# A minibinder for nicotinamide-nucleotide amidase

The target is nicotinamide-nucleotide amidase from *Chryseobacterium*.

Target sequence: MELNNRLLNFINDMLTTEHETVSVAENITSGLLQFSFSQMRNASTIFKGGFTYANNGVHAPEIFNEQPDITGDSSDMPIAERMALNISRIFRSDWGIGVHGNLISDGLKTIHAHYCLSYRNEVVLSKTLELHPKTSAMSAQMYFTEFILGCLNCELKKLLVLK

Starting binder sequence: MYKVSVIFFKIEATKKDVKQMKEKAEEIIKKYRDEGKVIGMIENGNEEDGYGDMLEIVLELKEKFSDEKIEAIKKYPYVTRVEQVEDN

Backbone model:
Amino acid sequence: MELNNRLLNFINDMLTTEHETVSVAENITSGLLQFSFSQMRNASTIFKGGFTYANNGVHAPEIFNEQPDITGDSSDMPIAERMALNISRIFRSDWGIGVHGNLISDGLKTIHAHYCLSYRNEVVLSKTLELHPKTSAMSAQMYFTEFILGCLNCELKKLLVLK
Amino acid sequence: MYKVSVIFFKIEATKKDVKQMKEKAEEIIKKYRDEGKVIGMIENGNEEDGYGDMLEIVLELKEKFSDEKIEAIKKYPYVTRVEQVEDN
């Protein structure tokens, strides 16, 4: 397992010290992001739970439809943002993480994942990550997971500075 | 046909880190130019926001790299993952 233990330990310590919790909704990372939280020393107190669905580019499950379904319309809120906000409400966590993407290249596009971090019902970060279409599924999943955890690490450091 | 993905990554990368990542990527491309060609280069991250920066290069190879070459690439600064795959 090549997960960054220093990163996991920092996230664990900050969430534990601040008495904060996190929940995860993911497809492309296939549960690896949730698994990363499960490896933390205090997982039972900081990780509230999560949801995983298939990597085949289908719509997010209906449980993430907080607003009326706007099927076929351009939404004001990307799916990953709705996932982050809804998962934190479902599990009553401070932080929500939503990841939506596709490992299947269509030959003309990169492999991509859109991710969102939410904190207490507000979107804090929402961005897309890309990899070359010839990148293996394993590399893609490991990399997206580590990058997203790195972003959470940065946001937790911002909270430390503010206090 | 074989491909090698080389991922450079640093959490909270500075502008200096990003410049060095690109320089090391160019060193690898130049060193192995007779054995493979670059077929992709992708950068993720935000140069100004400080969350991190990632650079991926993908080489297409005439022949599979030895374990020795793979380990040598892994020792470059900022390299966090090197993966060789057979392209079917």

All structures and binding outcomes described here come from computed models of the complex, not from measurements.

## The second strand and surrounding contacts

The first candidate carries N44F. On the binder's second strand, N44 rests against target L129 and E130 and hydrogen-bonds to the E130 backbone. Predicted affinity is far lower, so the starting sequence remains the working design. No reliable binding arrangement emerges, but phenylalanine cannot make the asparagine's hydrogen bond, and its ring may be too bulky so near the target's strand.

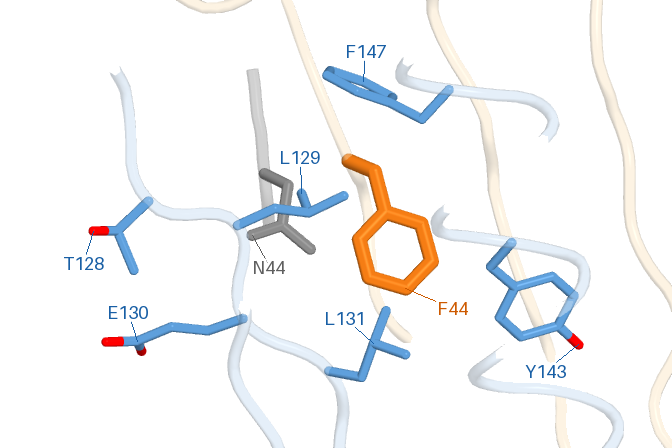
N44F beside target L129 and E130, with the old side chain in gray, the new one in orange and target residues in blue. In every panel, a dashed line is a polar contact in that particular model; the text counts only contacts that most of the models share.

The next candidate is E12D/R81H. Binder E12, in a loop, touches target C154 and forms a salt bridge with K157, while R81, on the fourth strand, hydrogen-bonds to target S139 and lies against M142. The modelled interaction gets weaker, and the pair is dropped. The binder's placement is uncertain. Both replacements are shorter and may fall short of their partners, though their effects cannot be separated.

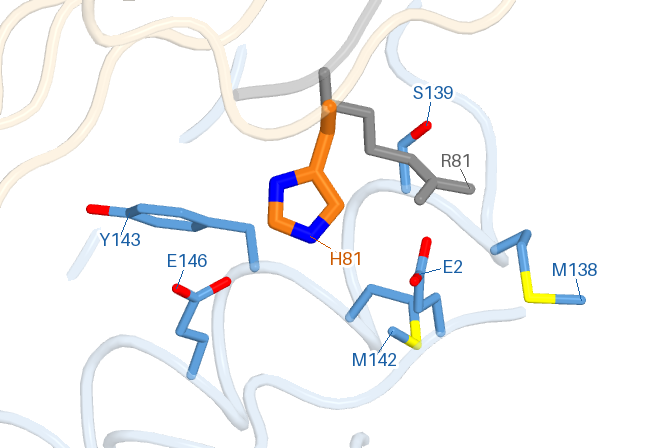
R81H near target S139 and M142.

I42R changes a second-strand residue that nestles among target T110, E130, L131 and H132. Predicted affinity falls sharply, and isoleucine stays. The model gives no dependable set of new contacts. A long, charged side chain probably fits poorly in this close-packed spot, even with a target glutamate nearby.

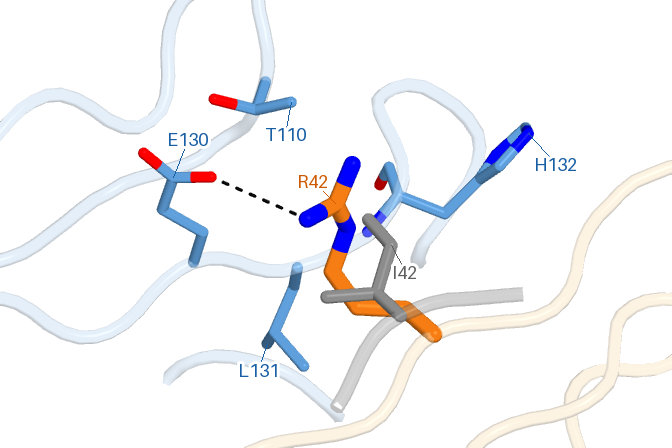
I42R among target T110, E130, L131 and H132.

In N44R/E83D, the asparagine bonded to the target's E130 backbone is replaced along with a fourth-strand glutamate that hydrogen-bonds to target S136 and S139. The modelled interaction becomes much weaker, and neither mutation is kept. The complex is again poorly defined. Arginine may crowd the target's strand, as suggested for phenylalanine, although the shorter acid at position 83 could also contribute.

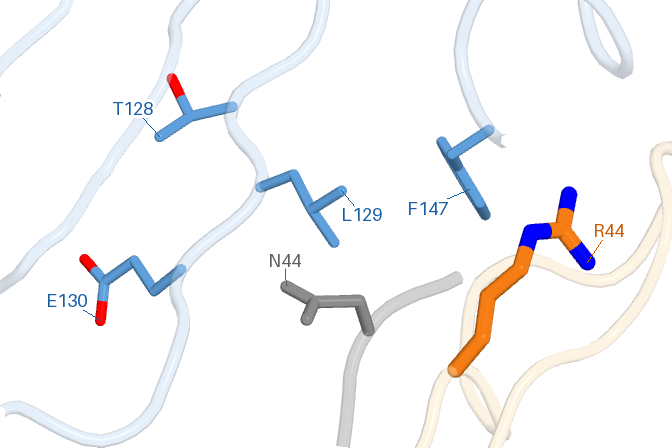
N44R beside target T128, L129, E130 and F147.

Y51V alters a binder loop residue that contacts target L125, C151, C154 and E155, with hydrogen bonds to E155 and K158. Predicted affinity is about the same, and the working design keeps tyrosine. Valine sits against target F147 and C151, while binder N44 loses its packing with target E130. The new nonpolar contact may offset the missing hydrogen bonds.

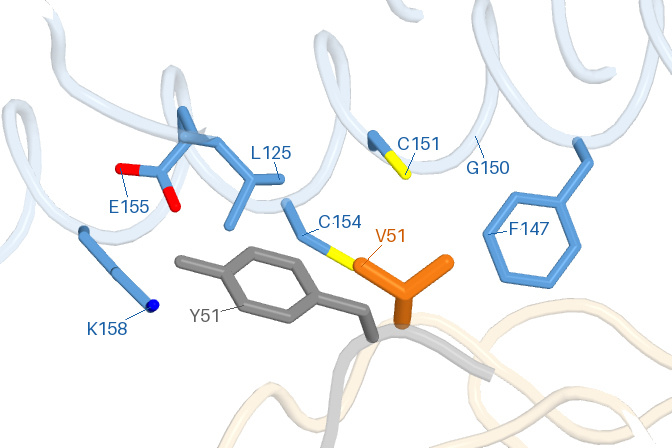
Y51V near target F147, C151, C154, E155 and K158.

F8L/N44Y combines a mutation at a first-strand position that has no consistent target contact with another replacement of the asparagine beside target L129 and E130. The result is a far lower predicted affinity, and the pair is set aside. The binder cannot be placed with confidence. An effect of F8L is possible, but all three larger residues at position 44 accompany large losses, which suggests a tight space suited to a small polar group.

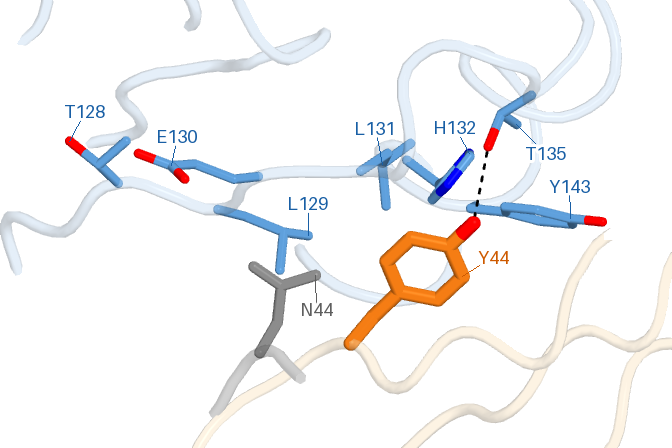
N44Y near target L129, E130, L131 and Y143.

## The first strand and the loop at position 51

F9K replaces a first-strand ring that lies against Y143, E146 and F147 on a target helix. The modelled interaction weakens, so F9 is retained. With no trustworthy geometry, the reason can only be inferred: lysine might pair with target E146, but it offers the two aromatic neighbours no broad nonpolar surface.

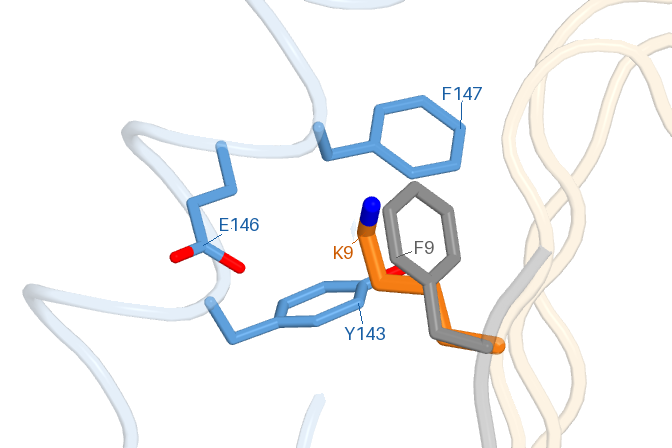
F9K facing target Y143, E146 and F147.

On the same strand, K3Y changes a lysine that touches K134 in a target loop. Predicted affinity is far higher, and this candidate becomes the working design. Y3 also lies against K134, and binder E56 gains packing with target H132. The likely benefit is that the mutation removes a positive charge beside another positive charge and supplies a flat ring for the target lysine's hydrocarbon chain to rest on.

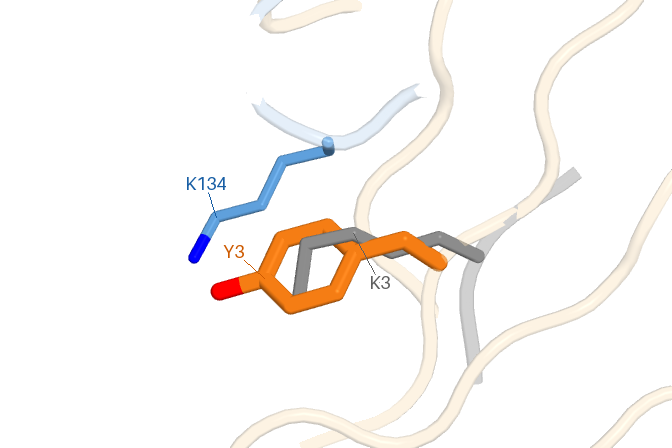
K3Y beside target K134.

Y51E puts an acid in place of the tyrosine that touches target L125, C151 and C154 and hydrogen-bonds to E155 and K158. Predicted affinity drops, and the mutation is not carried forward. E51 forms a salt bridge with target K127 but sits near the negative charge of target E155. Binder D49 loses its own bridge to K127, and binder R81 loses packing with target S139. The candidate seems to trade one salt bridge for another while adding repulsion and giving up the nonpolar contact that both tyrosine and valine provide.

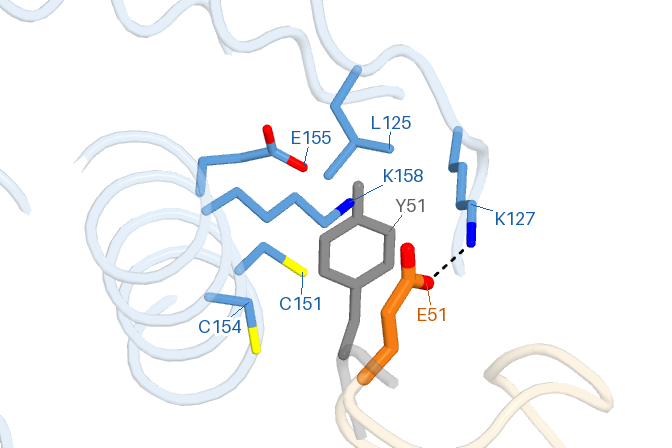
Y51E near target K127, C151, E155 and K158.

## The fourth strand

R81V shortens a side chain that, in the working design, leans on target S139 and M142. The modelled interaction gets weaker, so arginine remains. Valine only grazes S139, which suggests that this position needs length to reach the target's helix.

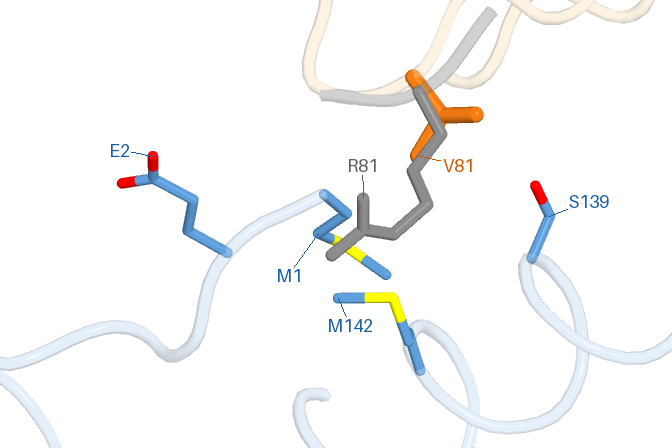
R81V opposite target S139 and M142.

E83S shortens the nearby glutamate, which now hydrogen-bonds to target S136. Predicted affinity rises, and S83 joins Y3 in the working design. Serine fits against S136 and bonds to its backbone. Elsewhere, binder S5 and I7 gain contact with target T135 and L131, respectively, while binder E12 loses packing with target K157. The smaller polar residue may let the binder's sheet settle closer to the target's loop.

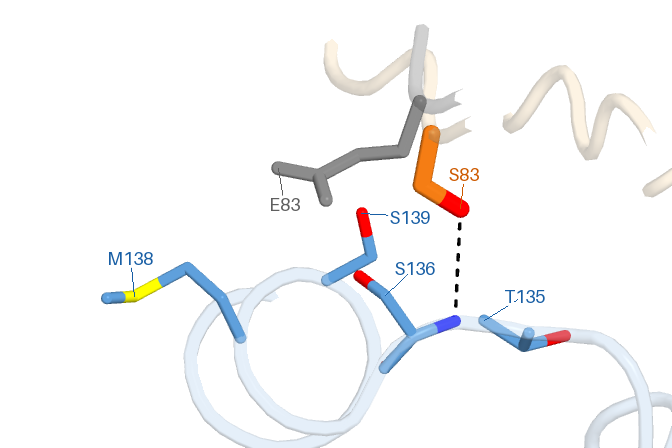
E83S beside target T135, S136 and S139.

D87W exchanges an aspartate that forms a salt bridge with target K134 for a large aromatic residue. The modelled interaction is essentially unchanged, and D87 stays. Tryptophan covers target S105, D106, G107 and K134 and hydrogen-bonds to the K134 backbone. Binder V58 also reaches K134, but binder N44 and M54 lose packing with target Y143 and L131, respectively. The added surface appears only to balance these losses and the missing salt bridge.

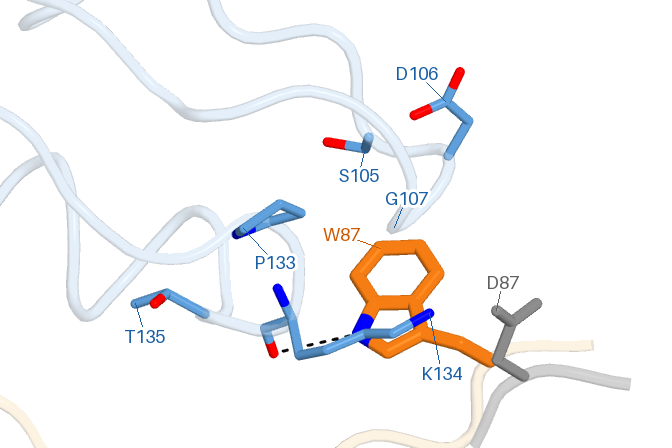
D87W near target S105, D106, G107 and K134.

## The surface facing the target's helix

F9I/Y51W changes two binder rings. F9 contacts target Y143, E146 and F147, while Y51 touches target L125, C151 and C154 and bonds to E155 and K158. Predicted affinity is lower, leaving the working design as it is. I9 keeps only Y143, and W51 keeps only the two cysteines, although binder E12 regains packing with target K157. Reduced coverage at position 9, lost contacts at position 51, or both could be responsible.

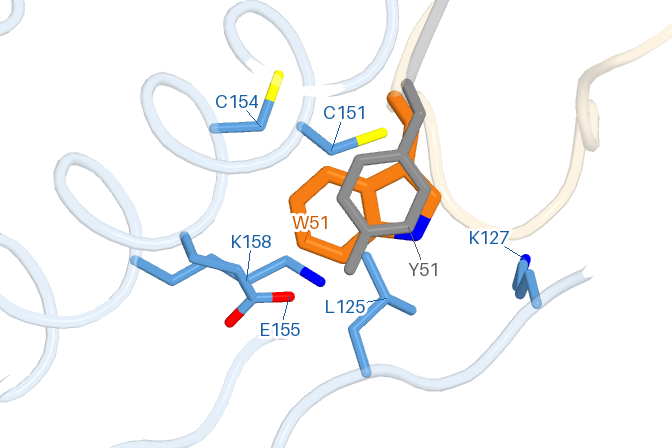
Y51W near target C151, C154, E155 and K158.

In G52P/M54G, the first mutation replaces a loop glycine that just brushes target F147, and the second removes a third-strand methionine lying against target L131 and Y143. The modelled interaction gets stronger, and both mutations enter the working design.

P52 sits against target F147, G150 and C151, whereas G54 makes only faint contact with target Y143 and F147. Binder N44 now reaches F147, and target K158 gains a salt bridge from binder E48 and packing from Y51. In exchange, binder I11, E12 and Y51 lose packing with target G150, C154 and L125, respectively. Proline may stiffen the loop and fill space over the helix while glycine makes room for the shift, but neither mutation is tested alone.

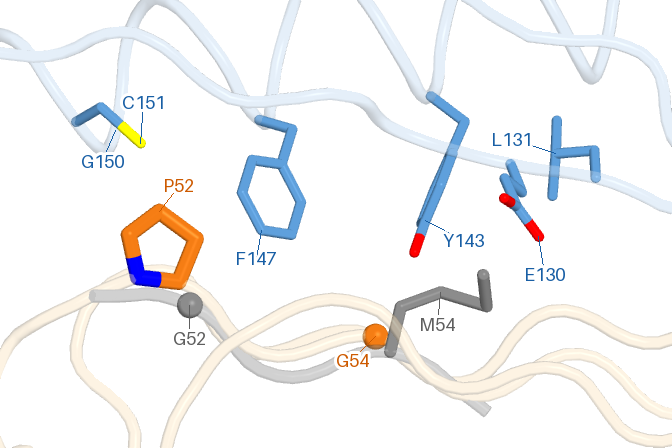
G52P/M54G facing target L131, Y143, F147, G150 and C151.

I11Y enlarges a binder loop residue that touches target L7. Predicted affinity holds roughly level, so isoleucine is kept. Tyrosine contacts target N4 as well as L7, but binder E12 loses a hydrogen bond to target N153. The gain and loss may cancel.

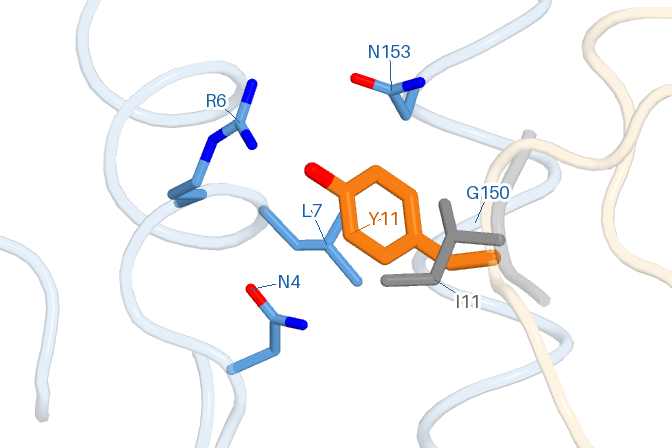
I11Y near target N4, L7 and N153.

## Around the target's H132 loop

The candidate I42P/V85I alters the isoleucine against target E130, L131 and H132 and a fourth-strand valine against target S136. The modelled interaction is about as strong as before, and the pair is not adopted. P42 retains L131 and H132, while I85 touches both K134 and S136 of the target. Compact, nonpolar proline may fit where arginine does not, although V85I could be masking a cost.

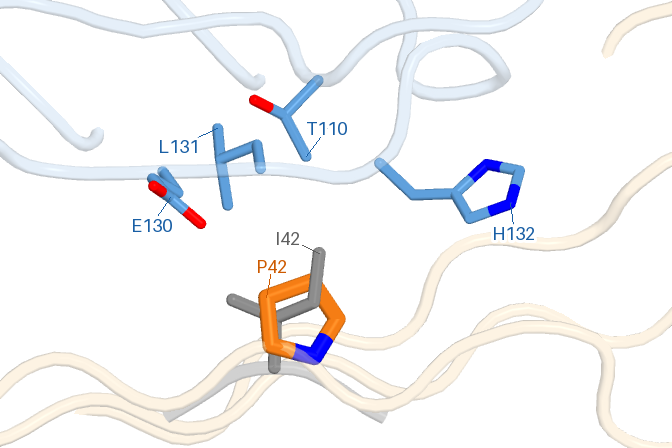
I42P beside target E130, L131 and H132.

N46G/E56R changes a loop asparagine in marginal contact with target K127 and a third-strand glutamate. That glutamate lies against target L131 and H132 and hydrogen-bonds to T135 and the H132 backbone. Predicted affinity is much lower, and the working design stands. G46 has no persistent contact, R56 touches only L131, and binder S5 loses contact with T135. Loss of the glutamate's hydrogen bonds is the likelier cause, though added loop flexibility from glycine cannot be excluded.

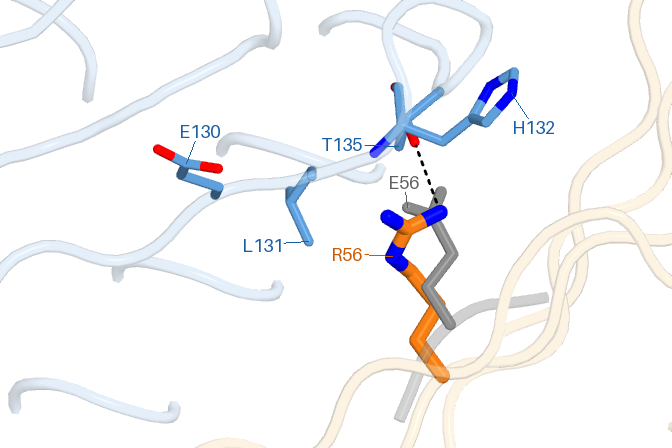
E56R near target L131, H132 and T135.

## The whole interface

The best design in the series carries K3Y/G52P/M54G/E83S. Its interface is modelled with confidence, and its predicted affinity is far higher than that of the starting binder.

Final binder sequence: MYYVSVIFFKIEATKKDVKQMKEKAEEIIKKYRDEGKVIGMIENGNEEDGYPDGLEIVLELKEKFSDEKIEAIKKYPYVTRVSQVEDN

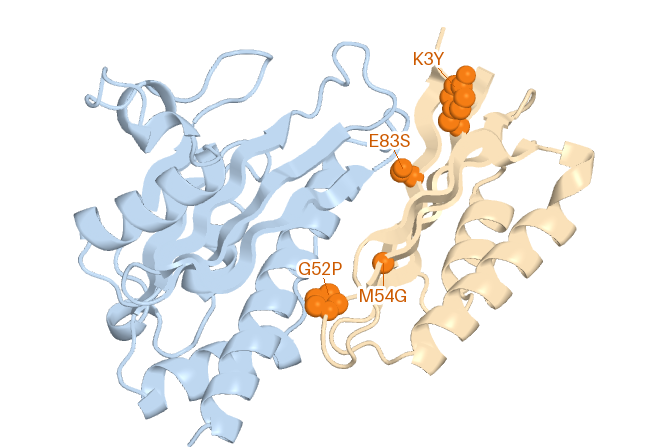
The final complex, with the target in pale blue, the binder in pale orange and side chains that differ from the start as orange spheres.

Along the target's strand and loop from L129 to S136, the predictions favor polar binder residues that can bond to backbone: asparagine at 44, glutamate at 56 and a small serine at 83. Beside these, they favor a compact nonpolar residue at 42, and tyrosine over lysine at 3, opposite target K134.

Against the target's helix, the predictions favor phenylalanine at binder position 9, a long side chain at 81, tyrosine or valine at 51, and proline at 52 together with glycine at 54. Larger rings at 11 and 87 reach more of the target without raising predicted affinity. The models argue against bulky residues at 44, arginine at 42 and probably at 56, lysine at 9, and a negative charge at 51 beside target E155.